Researcher: The target is a glutaredoxin domain-containing protein from Fusobacteriales, and the binder is a nanobody, numbered sequentially along its chain.

Target sequence: MPKVYGSMLCPDCIEAKEYFEKVNYKYEFVNITESMQNLKEFLALRDNRREFQEVKKFGYIGIPAILTDDNKIILGDEVLEVK

Starting nanobody: EVQLVESGGGLVQAGDSLRLSCTASGRTSSIFLVAWFRQAPGKEREFVSVIRWSGGPTDYADSVRGRFSISADSAKNTVYLQMNSLKPEDTAVYYCAVDEDSSSYRLYNEKQYAHWGQGTQVTVSS

Predicted starting complex, target first:
């Protein structure tokens, strides 16, 4: 099952959740603002995956982020294109 | 609330330069990014350039890279777009926009930007 890293404090994450419900995209939500463990899990991903290079350059958090079952990272506008 | 005012537009000839200004007021401490977009007649609004409000990283649309330069003067709460080697296809209304949300990487998407200026017209004659 894909993991979605995000927070309910993040408007883009709320938009993504609404889109996922609309298109019936199944996922496990990892809320990075609910525990230090979830935050560290996300930061390990963010610090090691090259897809986050521009995210880090501009100082973005990088959420919502999708980690697919086949180990791909989906960010930005592409989050609202999954099916 | 953040308010934005663009200035510096005008009518110029191809090859000329212009400098646009975007001055922010109100709750400017919340600003994360400032971008320029433009809309030519009959076209969709398109990304031009972006800068981190506190200074540092910039990016440009391919159509303007090498000709346009974005900069910020935090003491004046102002972002500048220096437009050199202007072409007729640069003719558009230029808008500045601010992003206060640091979470999602969508800096080319106009939906990322919560506050917009009124726009300033740039017309480049051949």
């Amino acid at each position: 099952m894909p993991k979605v890293y995000g927070s309910m404090l993040c408007p883009d994450c709320i938009e993504a959740k609404e889109y996922f419900e609309k298109v019936n995209y199944k996922y496990e939500f990892v809320n990075i603002t609910e525990s230090m463990q979830n935050l560290k899990e996300f930061l390990a991903l963010r610090d090691n995956r090259r897809e986050f290079q521009e995210v880090k350059k501009f100082g973005y958090i990088g959420i919502p982020a999708i980690l697919t079952d086949d180990n791909k990272i989906i960010l930005g506008d592409e989050v609202l294109e999954v099916k | 609330e953040v308010q934005l005012v663009e200035s510096g537009g005008g009518l110029v000839q191809a090859g000329d330069s212009l400098r646009l200004s975007c001055t922010a007021s109100g709750r400017t401490s919340s600003i994360f990014l400032v971008a320029w977009f433009r809309q030519a007649p009959g076209k969709e609004r398109e990304f031009v350039s972006v800068i981190r409000w506190s200074g540092g990283p910039t990016d440009y649309a391919d159509s303007v890279r090498g000709r346009f330069s974005i900069s910020a003067d935090s003491a004046k709460n102002t972002v500048y777009l220096q437009m050199n080697s202007l072409k007729p296809e640069d003719t558009a209304v230029y808008y500045c926009a601010v992003d206060e949300d640091s979470s999602s990487y969508r800096l080319y998407n106009e939906k990322q930007y919560a506050h917009w200026g009124q726009g300033t017209q740039v017309t480049v004659s051949s």

Where is the site?

Modeller: It spans the target's C10 to E15, E54 to P64, and G76 to L80, mixing helices and loops. All structures and binding outcomes here are computed predictions, with no experimental measurement behind them.

Researcher: The binder's N109, in CDR3, rests against target D77 and hydrogen-bonds to it. Is N109->S predicted to enhance binding?

Modeller: No, it reduces it. Serine keeps the hydrogen bond but loses the packing, probably because it is shorter.

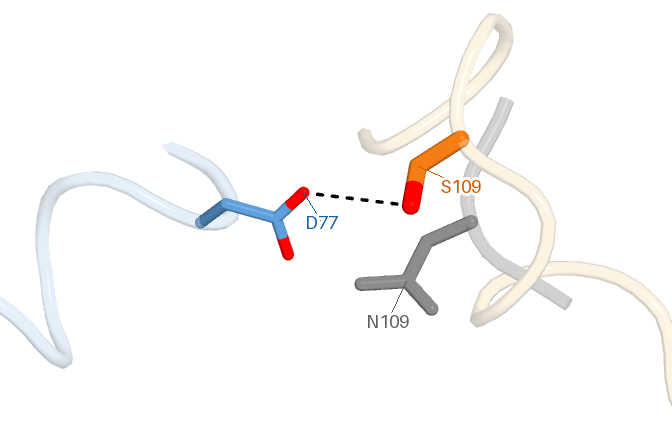
N109->S beside target D77, with the old side chain gray, the new one orange and target residues blue. Only one of the repeated predictions is pictured each time, with dashes for its possible hydrogen bonds; the text counts only contacts that most of the models share.

Researcher: In CDR3, S102 bonds backbone to backbone with target I61, Y105 lies against target E54, V55 and Y60, and R106 forms salt bridges with target D12, E15 and D77 while touching G76. Are S102->A, Y105->E and R106->K together harmful or helpful?

Modeller: Harmful, as modelled. Alanine keeps the backbone bond, but glutamate loses V55 and brings negative charge near E54, while lysine touches G76 and D77 without salt bridges. Either of those could contribute.

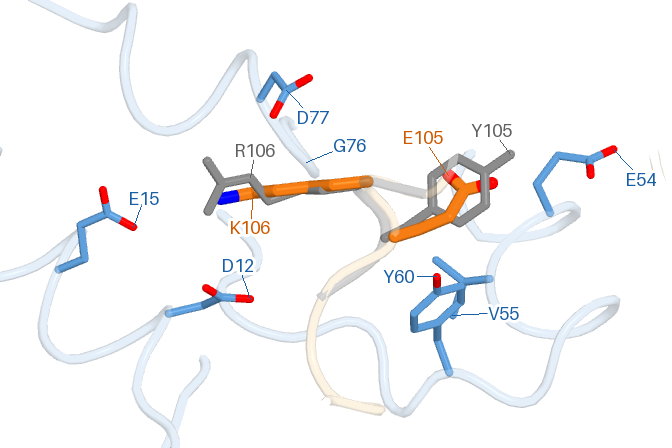
Y105->E and R106->K with target D12, E15, E54, V55, Y60, G76 and D77.

Researcher: How would you classify the effect of R106->H alone, replacing that salt-bridging arginine?

Modeller: Predicted binding is decreased. Histidine touches target G76 and hydrogen-bonds to D77, but the salt bridges go, as do some neighbouring backbone bonds. It probably lacks the reach and charge for this acidic cluster.

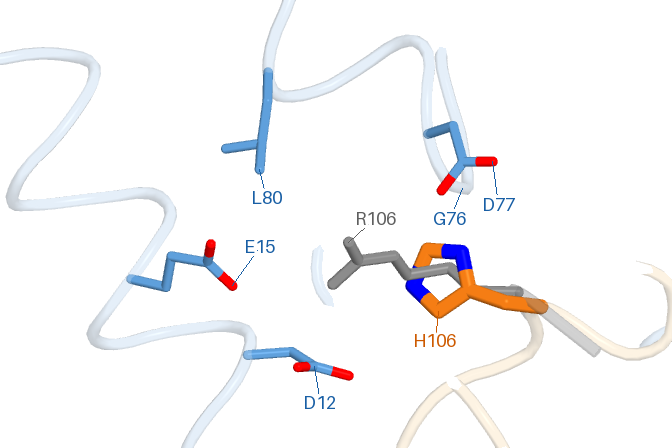
R106->H with target D12, E15, G76, D77 and L80.

Researcher: CDR3's S103 touches target C10, I61 and I63, and pairs its backbone with G62 and I63. Does S103->L enhance binding?

Modeller: No, the prediction is weaker. Leucine keeps the backbone bonds but stops packing against I63, and binder S104 loses its backbone-to-backbone bond there. The branched side chain may fit awkwardly.

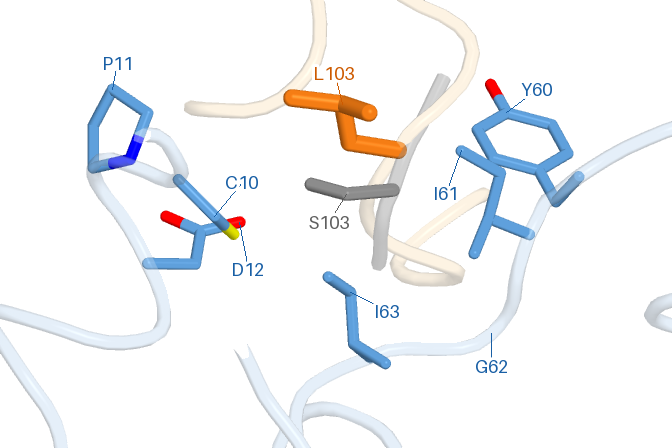
S103->L with target C10, P11, D12 and Y60 to I63.

Researcher: In CDR1, F32 lies against target G59 and Y60. Is F32->V harmful or helpful?

Modeller: Harmful in the prediction. Valine only grazes Y60, and is probably too short to cover this loop as a ring does.

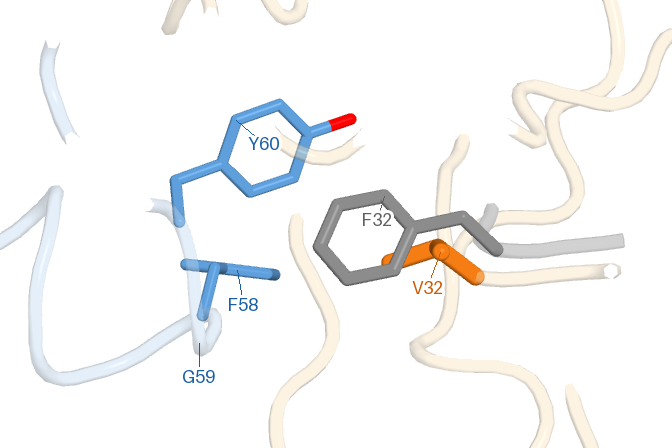
F32->V with target F58, G59 and Y60.

Researcher: And how does F32->Y, at that same contact, classify?

Modeller: Computed binding is decreased. Tyrosine keeps the packing and adds hydrogen bonds to the target backbone at F58 and G59, while binder Y105 loses touch with target Y60. The contacts don't clearly explain the decline.

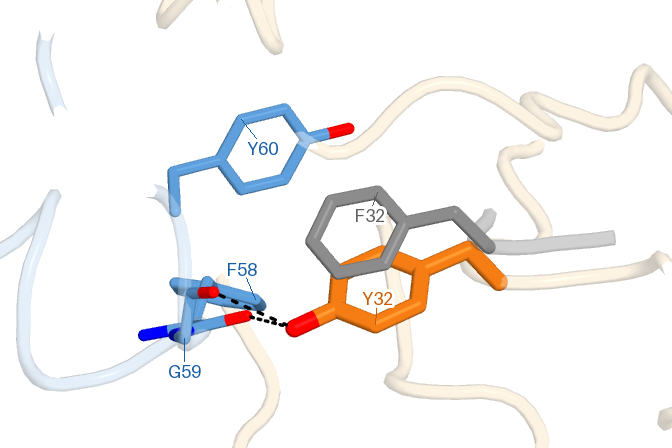
F32->Y with target F58, G59 and Y60.

Researcher: CDR3's D99 only brushes target Y60. Does D99->M enhance binding?

Modeller: No, predicted binding is essentially unaltered. Methionine settles against Y60, apparently adding little, so the starting nanobody remains the best design so far.

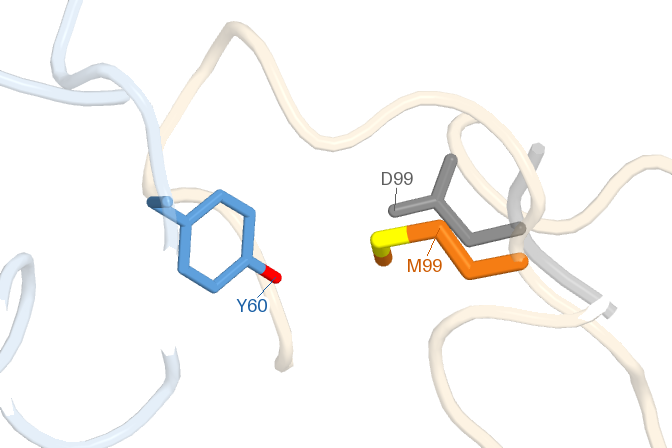
D99->M with target Y60.

Researcher: Besides salt-bridging R106, CDR3 has S104, touching target D12 and backbone-bonded to I63, and L107, against target F58 and Y60. Are S104->G, R106->M and L107->A together harmful or helpful?

Modeller: Very harmful, by prediction, and the binder cannot be placed reliably. Lost charge, lost packing and a floppier loop are all plausible causes that this variant cannot separate.

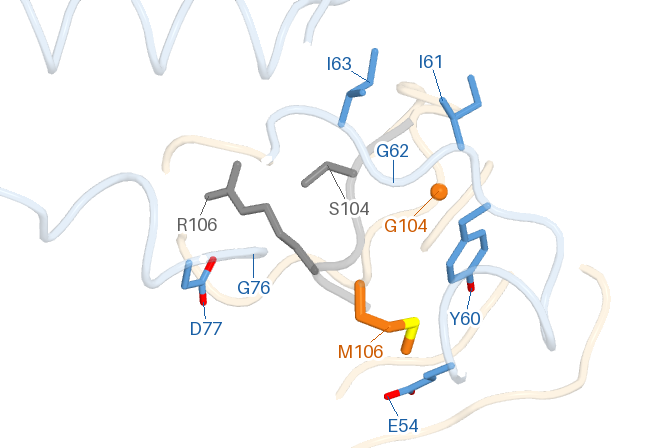
R106->M and S104->G with target E54, Y60 to I63, G76 and D77.

Researcher: How do you classify L107->M, changing only the leucine against target F58 and Y60?

Modeller: Predicted binding is increased, making this the best design so far. Methionine contacts the same rings, and binder Q112 gains a hydrogen bond to target D12. A flexible hydrophobic chain may fit the rings more comfortably.

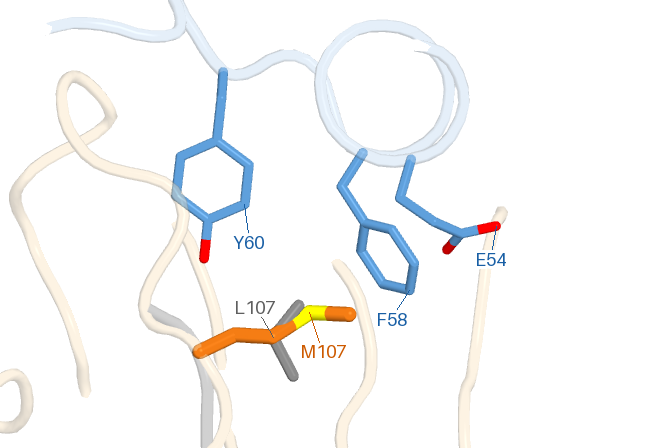
L107->M with target E54, F58 and Y60.

Researcher: With M107 carried forward, CDR2's P57 sits against target K57 and F58. Does P57->W enhance binding?

Modeller: No, it greatly reduces predicted binding, and no dependable arrangement emerges. Tryptophan is probably too bulky so close to the target helix.

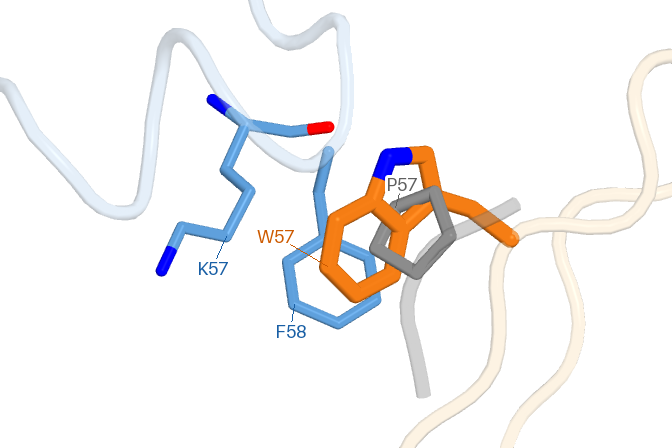
P57->W with target K57 and F58.

Researcher: Binder F32 covers target G59 and Y60, L33 in CDR1 touches Y60, and P57 meets K57 and F58. Are F32->H, L33->A and P57->A together harmful or helpful?

Modeller: Helpful, as modelled, and all are carried forward. Histidine keeps the packing and hydrogen-bonds to target F58's backbone, A33 scarcely reaches Y60, and A57 keeps proline's contacts. Binder R52 shifts its hydrogen bond from target F58's backbone to K57's and leans on F58, while binder D99 bonds to Y60. Smaller side chains may let the loops settle, but no single substitution can be credited.

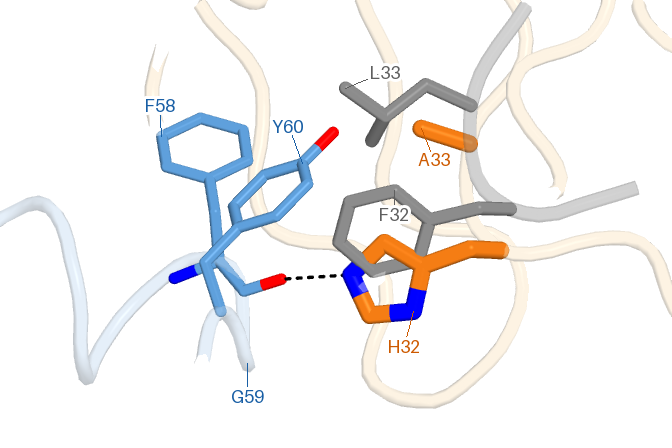
F32->H and L33->A with target F58, G59 and Y60.

Researcher: Binder M107 rests on target F58 and Y60. How does M107->R classify?

Modeller: Predicted binding is about unchanged, so methionine stays. Arginine makes no lasting target contact, but binder Y105 now touches F58 and D99 packs against Y60, which may compensate.

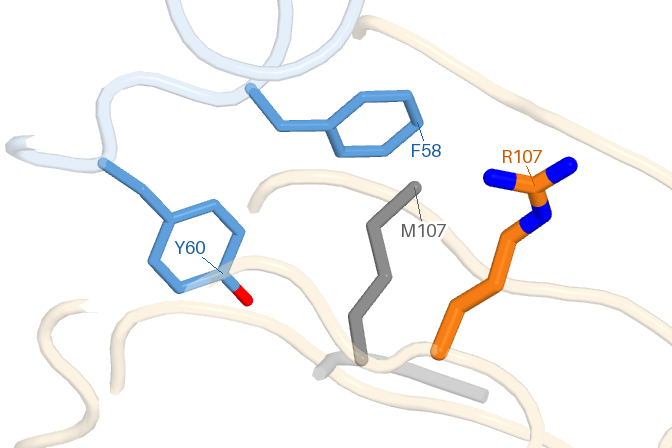
M107->R with target F58 and Y60.

Researcher: In the best design so far, S103 pairs its backbone with target G62 and I63. Does S103->K enhance binding?

Modeller: No, computed binding is much the same, and serine stays. Lysine keeps those bonds, adds one to I61, and touches C10 and I61. The pairing may tolerate a flexible chain better than branched leucine, though the surrounding design also differs.

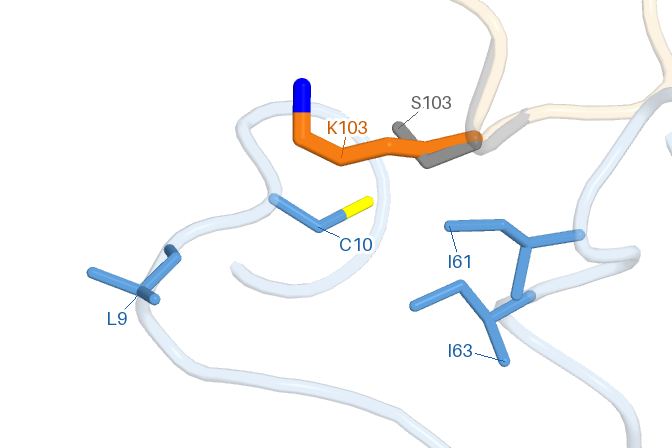
S103->K with target L9, C10, I61 and I63.

Researcher: Binder S104 now touches and hydrogen-bonds to target D12. Is S104->I harmful or helpful?

Modeller: The prediction says harmful. Isoleucine still touches D12 but has no hydroxyl to bond with it, and a greasy group probably suits that carboxylate poorly.

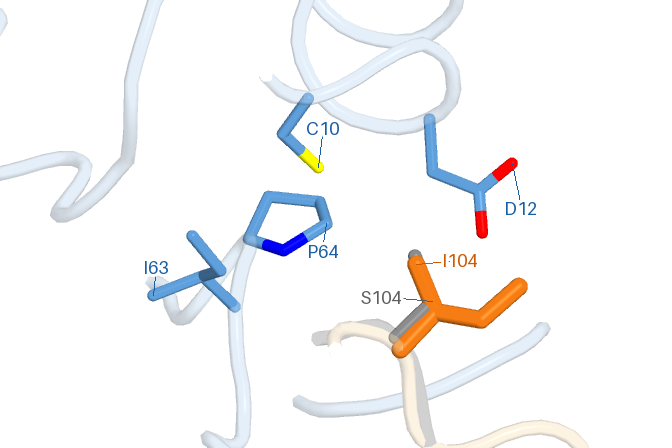
S104->I with target C10, D12, I63 and P64.

Researcher: Binder R106 still bridges target D12, E15 and D77. How does R106->Q classify?

Modeller: Predicted binding is sharply decreased. Glutamine keeps only the contact with target G76. Since the lysine variant also lacked salt bridges, arginine's broad, charged tip seems to matter beyond charge alone.

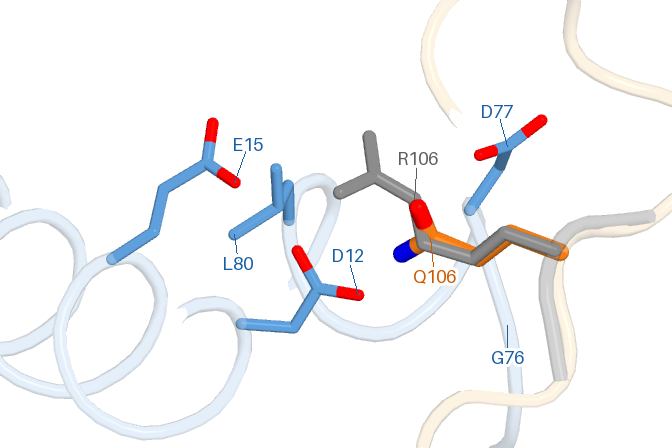
R106->Q with target D12, E15, G76, D77 and L80.

Researcher: CDR3's Q112 at this point just grazes target Y60. Does Q112->K enhance binding?

Modeller: Yes, in the prediction, and it joins the best design so far. Lysine only skims target D12 and Y60, but binder Y105 regains contact with Y60 and R106 packs against D12. Extra positive charge near the acidic patch may help, though lysine forms no salt bridge.

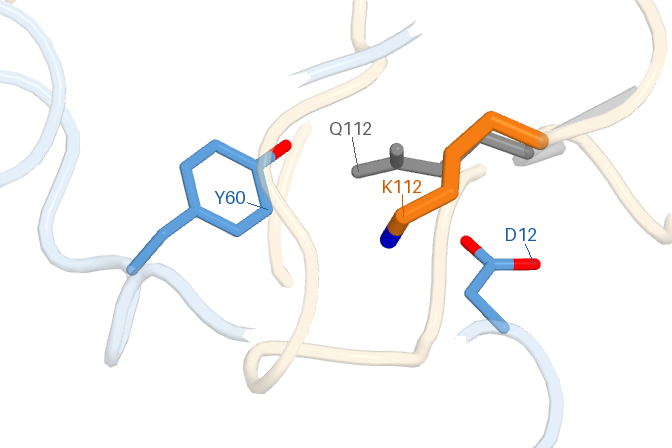
Q112->K with target D12 and Y60.

Researcher: Binder N109 still touches and hydrogen-bonds to target D77. Is N109->D harmful or helpful?

Modeller: Very harmful, as computed. Both interactions vanish, and binder R106 stops packing against target D12. Aspartate has asparagine's shape but puts negative charge beside D77, so repulsion is the likely cause.

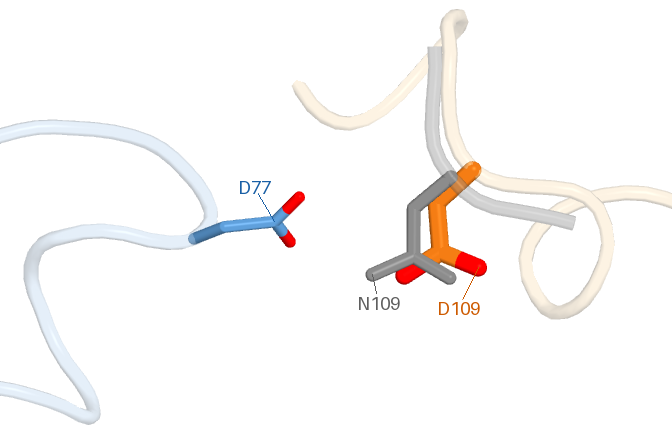
N109->D with target D77.

Researcher: Binder A57 sits against target K57 and F58. How does A57->L classify?

Modeller: Predicted binding is greatly decreased. Leucine touches the same residues, but binder V50 loses target F58 and R106 loses its packing on D12. As with tryptophan, bulk probably pushes the partners out of alignment.

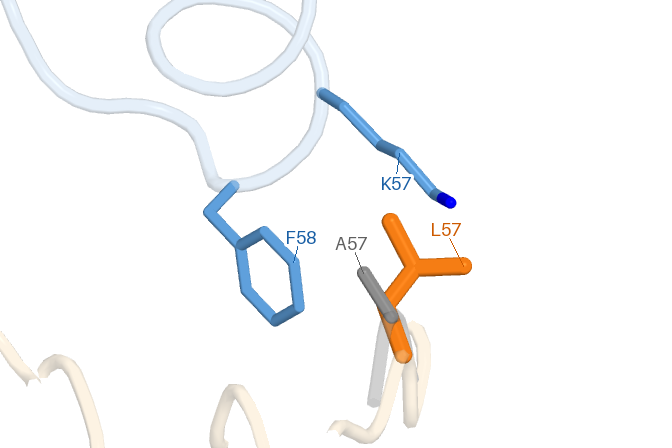
A57->L with target K57 and F58.

Researcher: Which design is best overall?

Modeller: The one carrying F32->H, L33->A, P57->A, L107->M and Q112->K. Its predicted binding is far better than the starting nanobody's, and its interface is modelled with confidence.

Final sequence: EVQLVESGGGLVQAGDSLRLSCTASGRTSSIHAVAWFRQAPGKEREFVSVIRWSGGATDYADSVRGRFSISADSAKNTVYLQMNSLKPEDTAVYYCAVDEDSSSYRMYNEKKYAHWGQGTQVTVSS

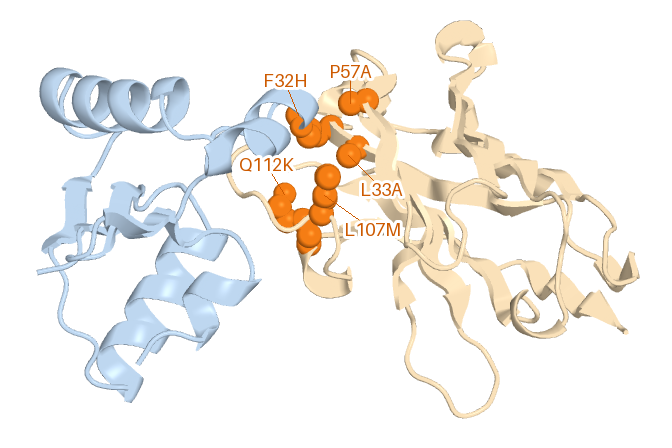
The final complex, with the target pale blue, the binder pale orange and side chains that differ from the start as orange spheres.

Researcher: What does this target want from a binder?

Modeller: The predictions favor meeting its acidic D12, E15 and D77 with arginine at binder position 106, supported by hydrogen-bonding serine at 104, asparagine at 109 and lysine at 112. Binder positions 102 and 103 pair through their backbones with target I61 to I63, with serine or lysine accepted at 103.

Around target E54 to Y60, they favor a small residue at binder 57, methionine over leucine at 107, though arginine is tolerated, and histidine at 32 in combination with alanines at 33 and 57. Binder Y105 packs here too, but is never changed alone.

They argue against replacing binder R106, and against aspartate or serine at 109, bulk at 57, leucine at 103, isoleucine at 104, and valine or tyrosine at 32.